Scientist: A lone tryptophan stands out in our target, a bacterial HU family DNA-binding protein.

The target sequence: MNKGELVEQVSNWTGLTKKASREAVEAIASVITDTLATGEKVTLVGFGTFKVMQRKARTGRNPQTGQSIQIPAKKVPRFRPGKDLKDRV

The starting minibinder, 92 residues long: GEEEELEEQLRKEFRRNHRKFLKVVEEDPNMSPKEIKKAGKKAAAGFEKARKKIVKKTKDPKEKSNLKSMGNFMALILLALAVVEARKRANQ

Predicted starting complex, target first:
Amino acid sequence: MNKGELVEQVSNWTGLTKKASREAVEAIASVITDTLATGEKVTLVGFGTFKVMQRKARTGRNPQTGQSIQIPAKKVPRFRPGKDLKDRV
Amino acid sequence: GEEEELEEQLRKEFRRNHRKFLKVVEEDPNMSPKEIKKAGKKAAAGFEKARKKIVKKTKDPKEKSNLKSMGNFMALILLALAVVEARKRANQ
């Protein structure tokens, strides 16, 4: 399913115009991004949860010198599938 | 059929919550973009409550799963429409 097909499905499901549906579809990534940027999560019951998780600091290696280097802790976005989605795949 | 009736109930609840969102935003021209997004979250929550009631009206696992899938995307769309409105307000 490409973007245009998704917009059509949204229009059929909601009764929104194709223009309004396209605006909504294009804004979805921004909705998730903006929400995660504030530290909040996006939960779609039965589908899954978008949230920020922290990856621990760890030690890596410089591939050119073989010396140990420090890899700092990092916040990463994650999607955690919900039960209904997992049961359908 | 019965499946079409429940899907139509879901669409009606989406439109009802979308209309509530628009009314709240239109009645307060001084509402900030952040407050508009918060109003969108409230509309999505109201829709989710109605979706739960609609899903309970069927015991068919396939129909139940389809209604949940439609509802998940409808809730996300309500949040997305609030972002669209917040951006329009911020650009004015």
């Amino acid at each position: 399913m490409n973007k245009g097909e998704l917009v059509e499905q949204v229009s059929n499901w909601t009764g929104l115009t194709k223009k309004a549906s396209r605006e909504a579809v294009e804004a979805i990534a921004s909705v998730i991004t903006d929400t995660l940027a504030t530290g909040e999560k996006v939960t779609l019951v039965g589908f899954g949860t978008f949230k920020v998780m922290q990856r621990k600091a760890r030690t890596g290696r410089n591939p050119q010198t073989g010396q140990s280097i420090q890899i700092p802790a990092k916040k990463v976005p994650r999607f955690r599938p919900g039960k209904d989605l997992k049961d359908r795949v | 059929g019965e499946e079409e009736e429940l899907e139509e109930q879901l669409r009606k609840e989406f439109r009802r919550n979308h209309r509530k969102f628009l009314k709240v935003v239109e009645e307060d021209p001084n509402m900030s973009p952040k407050e508009i997004k918060k109003a969108g979250k409230k509309a999505a929550a109201g829709f989710e409550k109605a979706r739960k009631k609609i899903v309970k009206k069927t015991k068919d696992p396939k129909e139940k799963s389809n209604l949940k899938s439609m509802g998940n995307f409808m809730a996300l769309i309500l949040l997305a429409l609030a972002v669209v409105e917040a951006r329009k307000r911020a650009n004015q």

How are its mutants judged?

Colleague: Every structure and every verdict on binding here comes from calculation, with no experiment behind it. Each mutant is compared with the parent sequence, the best design so far. The starting design has no reliably predicted placement on the target.

Scientist: What does Leu76Phe do, in the binder's third helix?

Colleague: It ties in silico, so leucine stays. The larger aromatic side chain is modelled against the target's Ile28, Val42 and Leu44, but finding that hydrophobic patch brings no clear advantage.

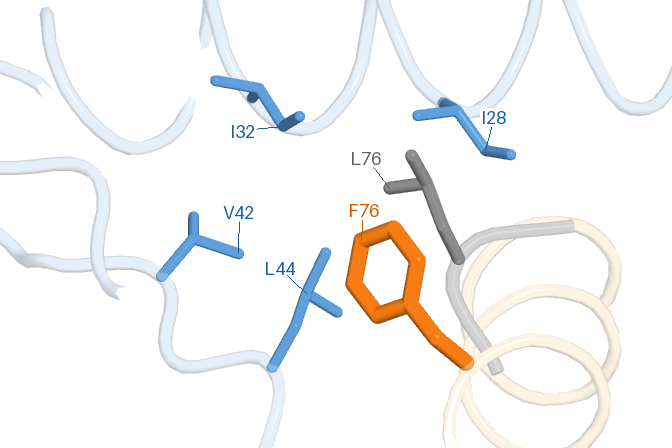
Leu76Phe, with the old side chain gray, the new one orange, and target Ile28, Ile32, Val42 and Leu44 blue. In every panel, a dashed line is a polar contact in that particular model; some don't hold up in repeat predictions, and the text doesn't count them.

Scientist: And Asn72His, on the same helix?

Colleague: The prediction is about level, and the swap is dropped. With either amide or imidazole here, the binder's placement remains uncertain.

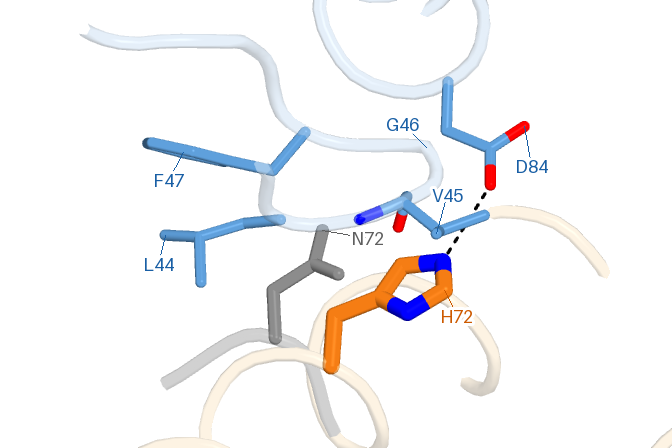
Asn72His with target Leu44, Val45, Gly46, Phe47 and Asp84.

Scientist: What about Asn72Ser?

Colleague: It comes out far ahead in the prediction and becomes the parent sequence. The binder now has a defined position, with serine against target Leu44 and Val45, hydrogen-bonding to the Val45 backbone. Its small size probably lets the helix approach closely.

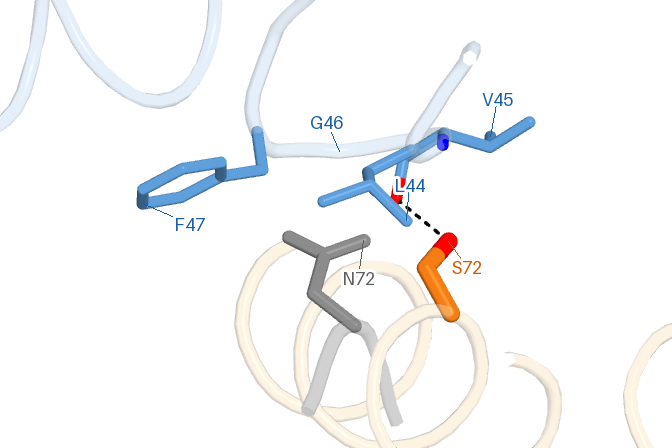
Asn72Ser with target Leu44, Val45, Gly46 and Phe47.

Scientist: How does Ser72Leu compare?

Colleague: It underperforms badly in silico, so serine stays. The defined placement disappears. Leucine is bulkier and has no hydroxyl, and either difference could be responsible.

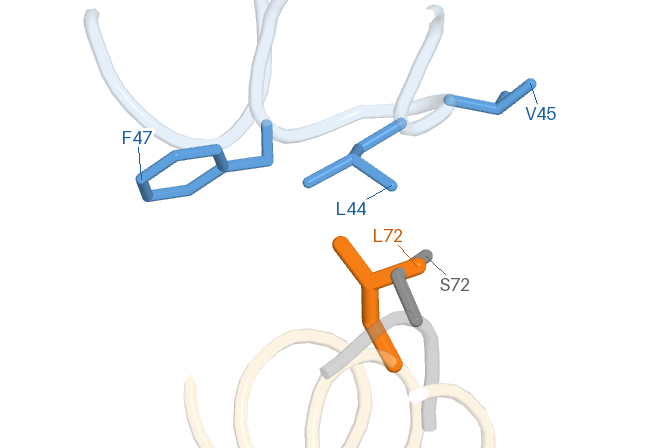
Ser72Leu beside target Leu44, Val45 and Phe47.

Scientist: Next door, Phe73His?

Colleague: That falls far behind in the prediction and is discarded. Phenylalanine rests against target Leu44 and Phe47, whereas histidine leaves no dependable arrangement. A smaller, more polar ring seems poorly suited to those greasy neighbours.

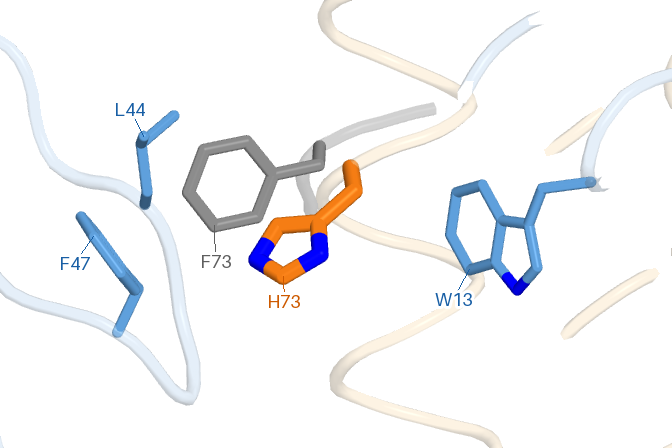
Phe73His with target Trp13, Leu44 and Phe47.

Scientist: What happens with Arg15Gln, in the binder's first helix?

Colleague: It outperforms the parent sequence in silico and is carried forward. Arginine only grazes target Thr14, while the shorter, neutral glutamine hydrogen-bonds to its backbone. Neighbours may contribute: binder Arg11 gains a hydrogen bond to the target's Asn12 backbone and contact with Thr14, and binder Met70 meets target Trp13.

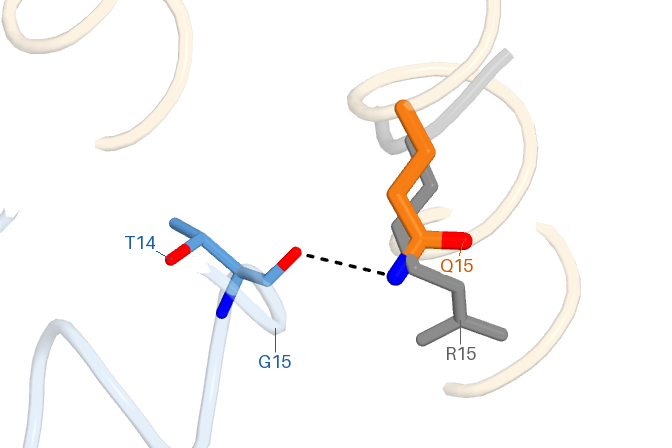
Arg15Gln beside target Thr14 and Gly15.

Scientist: And Pro61Lys, early in the third helix?

Colleague: A draw in the prediction, so proline remains. Neither residue makes lasting contact with the target, which may explain the indifference.

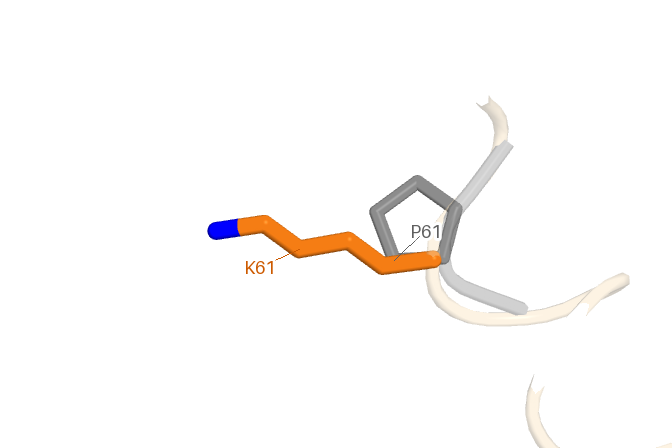
Pro61Lys, with no target residue near enough to draw.

Scientist: Ser65Pro, a turn further along?

Colleague: This mutant holds level in silico and is not kept. Serine brushes target Asp84 and Arg88. Proline leans on Asp84, and binder Lys68 reaches target Gly46, without evident benefit.

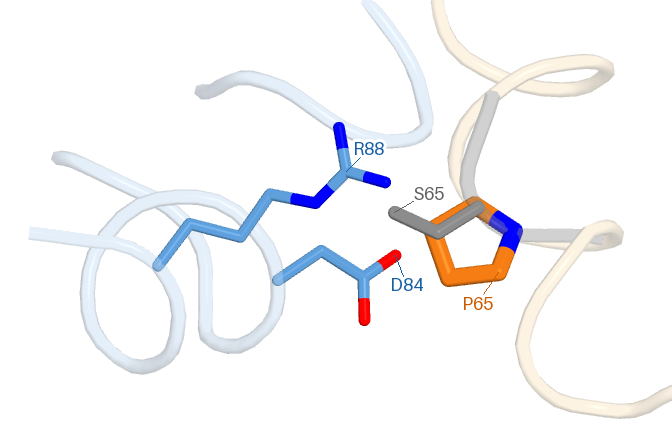
Ser65Pro with target Asp84 and Arg88.

Scientist: What does the charge reversal Arg11Glu do in the first helix?

Colleague: It comes out behind in the prediction, and arginine stays. Arginine hydrogen-bonds to the target backbone at Asn12 and Trp13 and lies along Trp13 and Thr14. Glutamate keeps only the Trp13 packing, plausibly because its side chain cannot donate hydrogen bonds to backbone carbonyls.

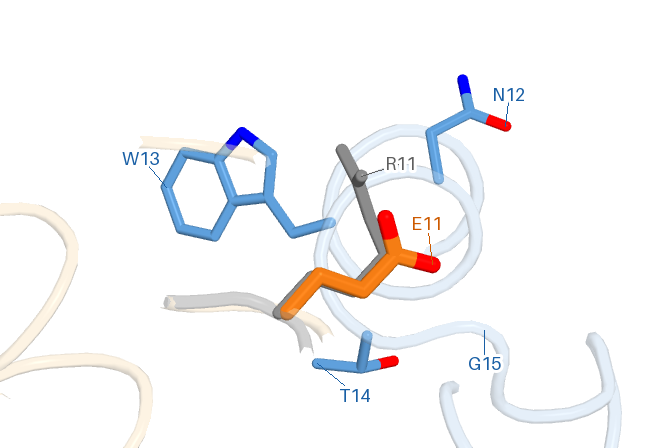
Arg11Glu with target Asn12, Trp13, Thr14 and Gly15.

Scientist: And Phe14Gln, on that helix too?

Colleague: In silico it underperforms heavily and is dropped. The ring covers target Thr14 and Leu16, but polar glutamine reaches only Thr14. Binder Arg11 and Asn66 lose hydrogen bonds to target Asn12 and Arg88, and binder Ile77 leaves target Val10, although binder Ala80 gains target Ile28. The ring may help seat both helices.

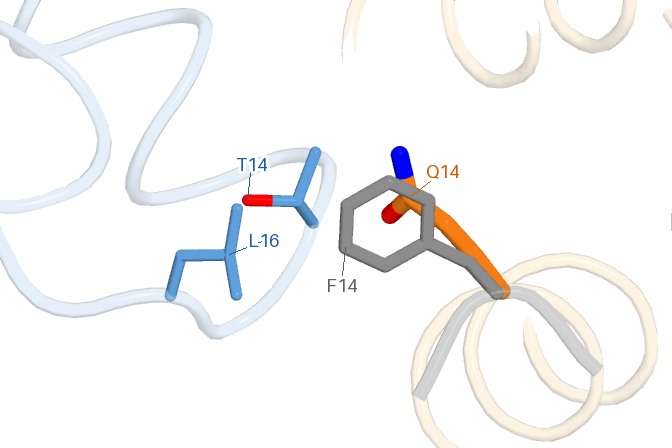
Phe14Gln beside target Thr14 and Leu16.

Scientist: What about Ser72Leu now that the binder carries Gln15?

Colleague: Again it lands far behind in the prediction, and serine is retained. Leucine touches target Leu44 but loses both the packing and the hydrogen bond at Val45. Binder Lys68, Leu76 and Ala80 also part from target Val45, Val31 and Ala27, respectively, as though the bulk displaces the helix.

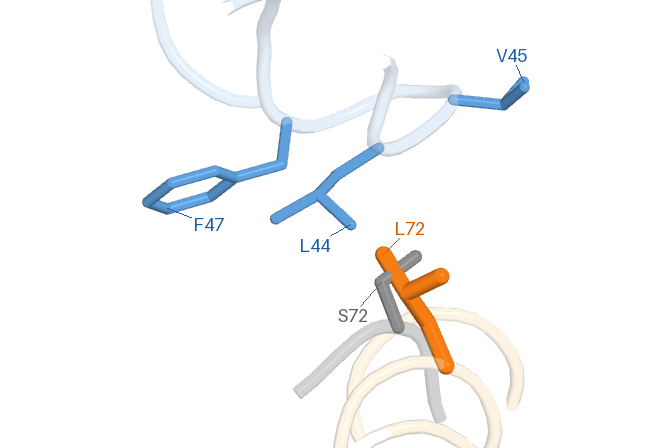
Ser72Leu with target Leu44, Val45 and Phe47.

Scientist: How does Leu76Val/Ile77Leu/Val84Ala/Arg87Leu fare, all in the third helix?

Colleague: It underperforms by a wide margin in silico and is set aside. In the parent sequence, Leu76 and Ile77 cover the target's hydrophobic Val10, Ala24, Ile28, Val31 and Leu44. Binder Val84 meets target Glu23, and binder Arg87 hydrogen-bonds to target Ser30. The mutant cannot be placed reliably, and no single swap can be blamed.

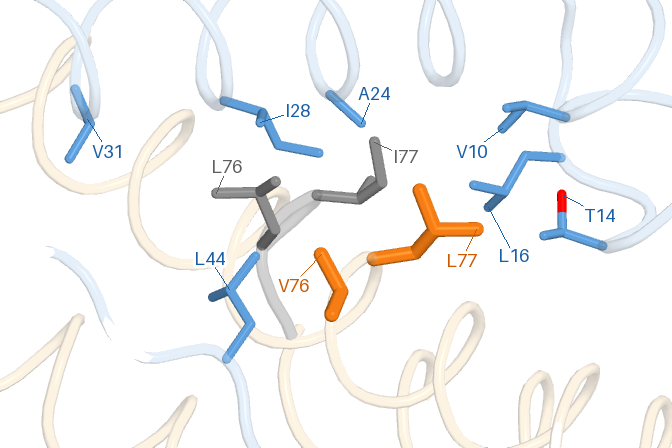
Leu76Val/Ile77Leu amid target residues including Val10, Ala24, Ile28, Val31 and Leu44.

Scientist: Leu81Trp, in that same stretch?

Colleague: The prediction puts it far behind, so leucine stays. Leucine fits against target Leu16 and Ala24, and tryptophan trades Ala24 for Ala20. Binder His18 and Ala80 gain contacts with target Leu16 and Ile28, yet the indole may be too large for a snug fit.

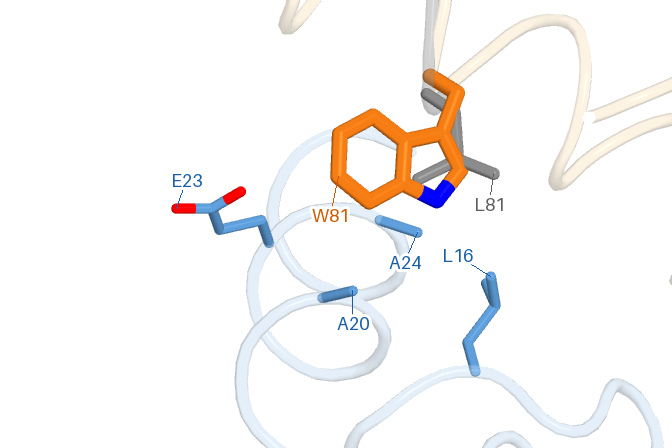
Leu81Trp with target Leu16, Ala20, Glu23 and Ala24.

Scientist: And Met70Ala, earlier in the third helix?

Colleague: Roughly even in silico, leaving the parent sequence unchanged. Alanine gives up methionine's contact with target Trp13, and binder Arg11 loses its bond to target Asn12. Neither interaction appears essential here.

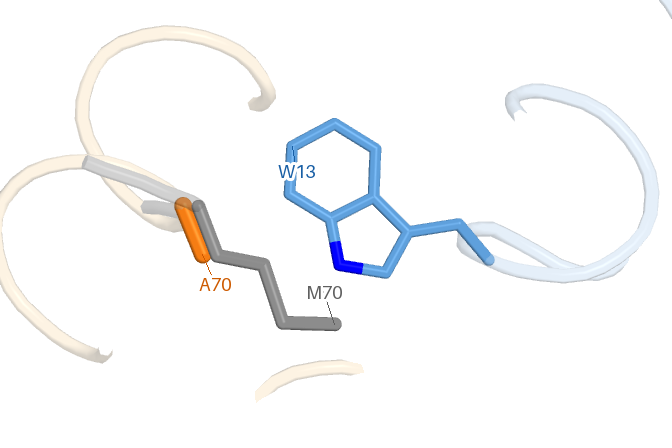
Met70Ala beside target Trp13.

Scientist: What about Lys12Leu/Ser69Thr/Met70Arg/Leu79Val, across the first and third helices?

Colleague: This mutant comes out ahead in the prediction, and all four swaps are kept. Binder Ser69 skims target Val45 and Gly46, whereas threonine, with its extra methyl, meets target Phe47 and hydrogen-bonds to the Gly46 backbone. Binder positions 70 and 79 still touch target Trp13 and Val31, and position 12 still has no stable contact. Binder Met74 gains target Thr14, while binder Asn66 and Ala80 lose target Arg88 and Ala27. Threonine is a plausible contributor, but its effect is not isolated.

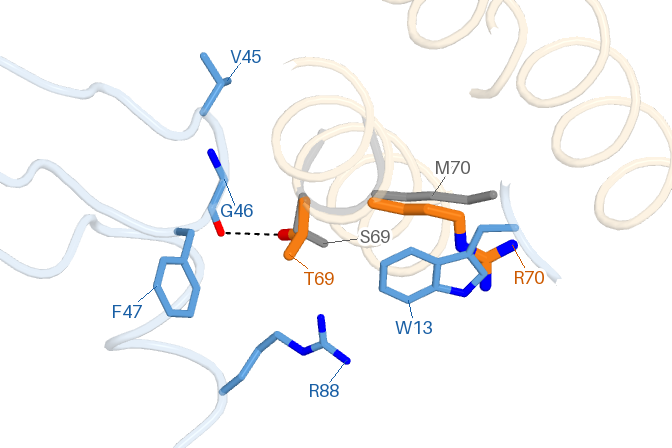
Ser69Thr/Met70Arg with target Trp13, Val45, Gly46, Phe47 and Arg88.

Scientist: And Arg11Tyr/Gln15Leu/Arg51Val/Ser72Tyr, spanning all three helices?

Colleague: It greatly underperforms in silico and is discarded. Binder positions 11, 15 and 72 all lose their hydrogen bonds to the target backbone, though the tyrosines still touch target Thr14, Leu44 and Val45. Position 51 loses a faint contact with target Val45. Binder Thr69 leaves target Phe47, while binder Asn66 regains target Arg88. The missing bonds may matter, but the swaps' effects cannot be separated.

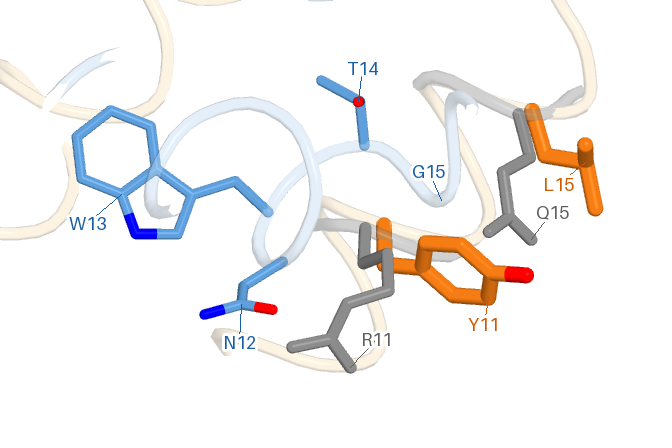
Arg11Tyr/Gln15Leu with target Asn12, Trp13, Thr14 and Gly15.

Scientist: What does Ser72Ala do?

Colleague: It comes out behind in the prediction, so serine remains. Alanine still nestles against target Leu44 and Val45 but lacks the hydrogen bond, and binder Lys68 and Leu76 lose target Val45 and Val31. This suggests that the hydroxyl matters as well as small size.

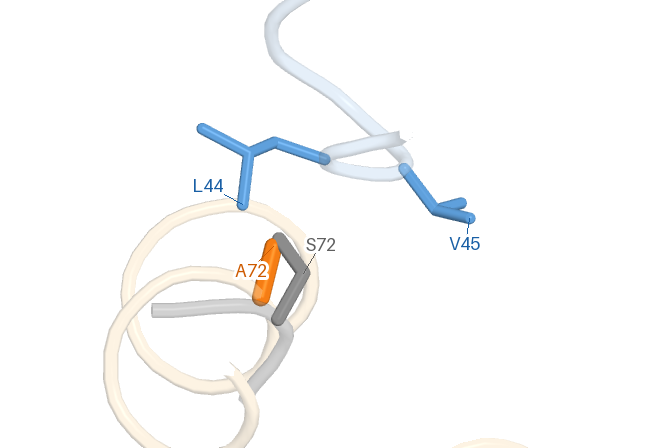
Ser72Ala beside target Leu44 and Val45.

Scientist: Which design is best overall?

Colleague: The one carrying Lys12Leu/Arg15Gln/Ser69Thr/Met70Arg/Asn72Ser/Leu79Val. It far outperforms the start in silico, with a confidently predicted interface.

Its sequence: GEEEELEEQLRLEFQRNHRKFLKVVEEDPNMSPKEIKKAGKKAAAGFEKARKKIVKKTKDPKEKSNLKTRGSFMALILVALAVVEARKRANQ

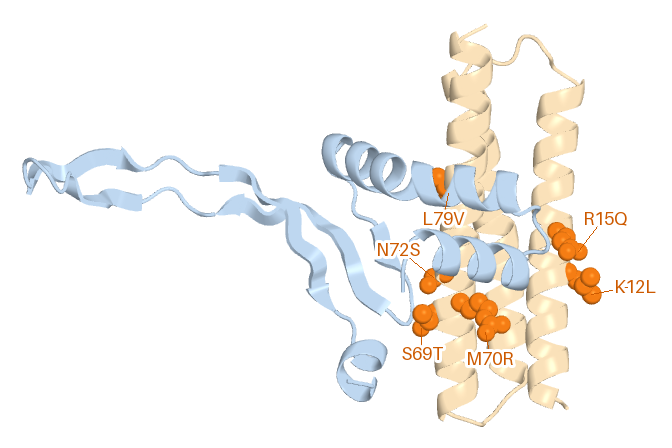
The final complex, with the target pale blue, the binder pale orange, and side chains that differ from the start as orange spheres.

Scientist: So what does this target want from a binder?

Colleague: The predictions favor a hydrophobic helix face bordered by hydrogen bonds to the target backbone. The clearest preference is for serine at binder position 72, small and able to bond to target Val45. Nearby, binder Phe73 covers target Leu44 and Phe47, and binder Thr69 bonds to target Gly46. The binder's aliphatic Leu76, Ile77 and Leu81 cover the target surface around Leu16, Ala24, Ile28 and Val31. At the edge, binder Arg87 bonds to target Ser30 and binder Lys88 forms a salt bridge with target Glu23, though neither is tested alone.

On the binder's first helix, the predictions favor aromatic Phe14 against target Thr14 and Leu16, flanked by binder Arg11 and Gln15 as partners for the target backbone. They disfavor bulk or loss of the hydroxyl at binder position 72, polar replacements for the rings at 14 and 73, glutamate at 11 and tryptophan at 81.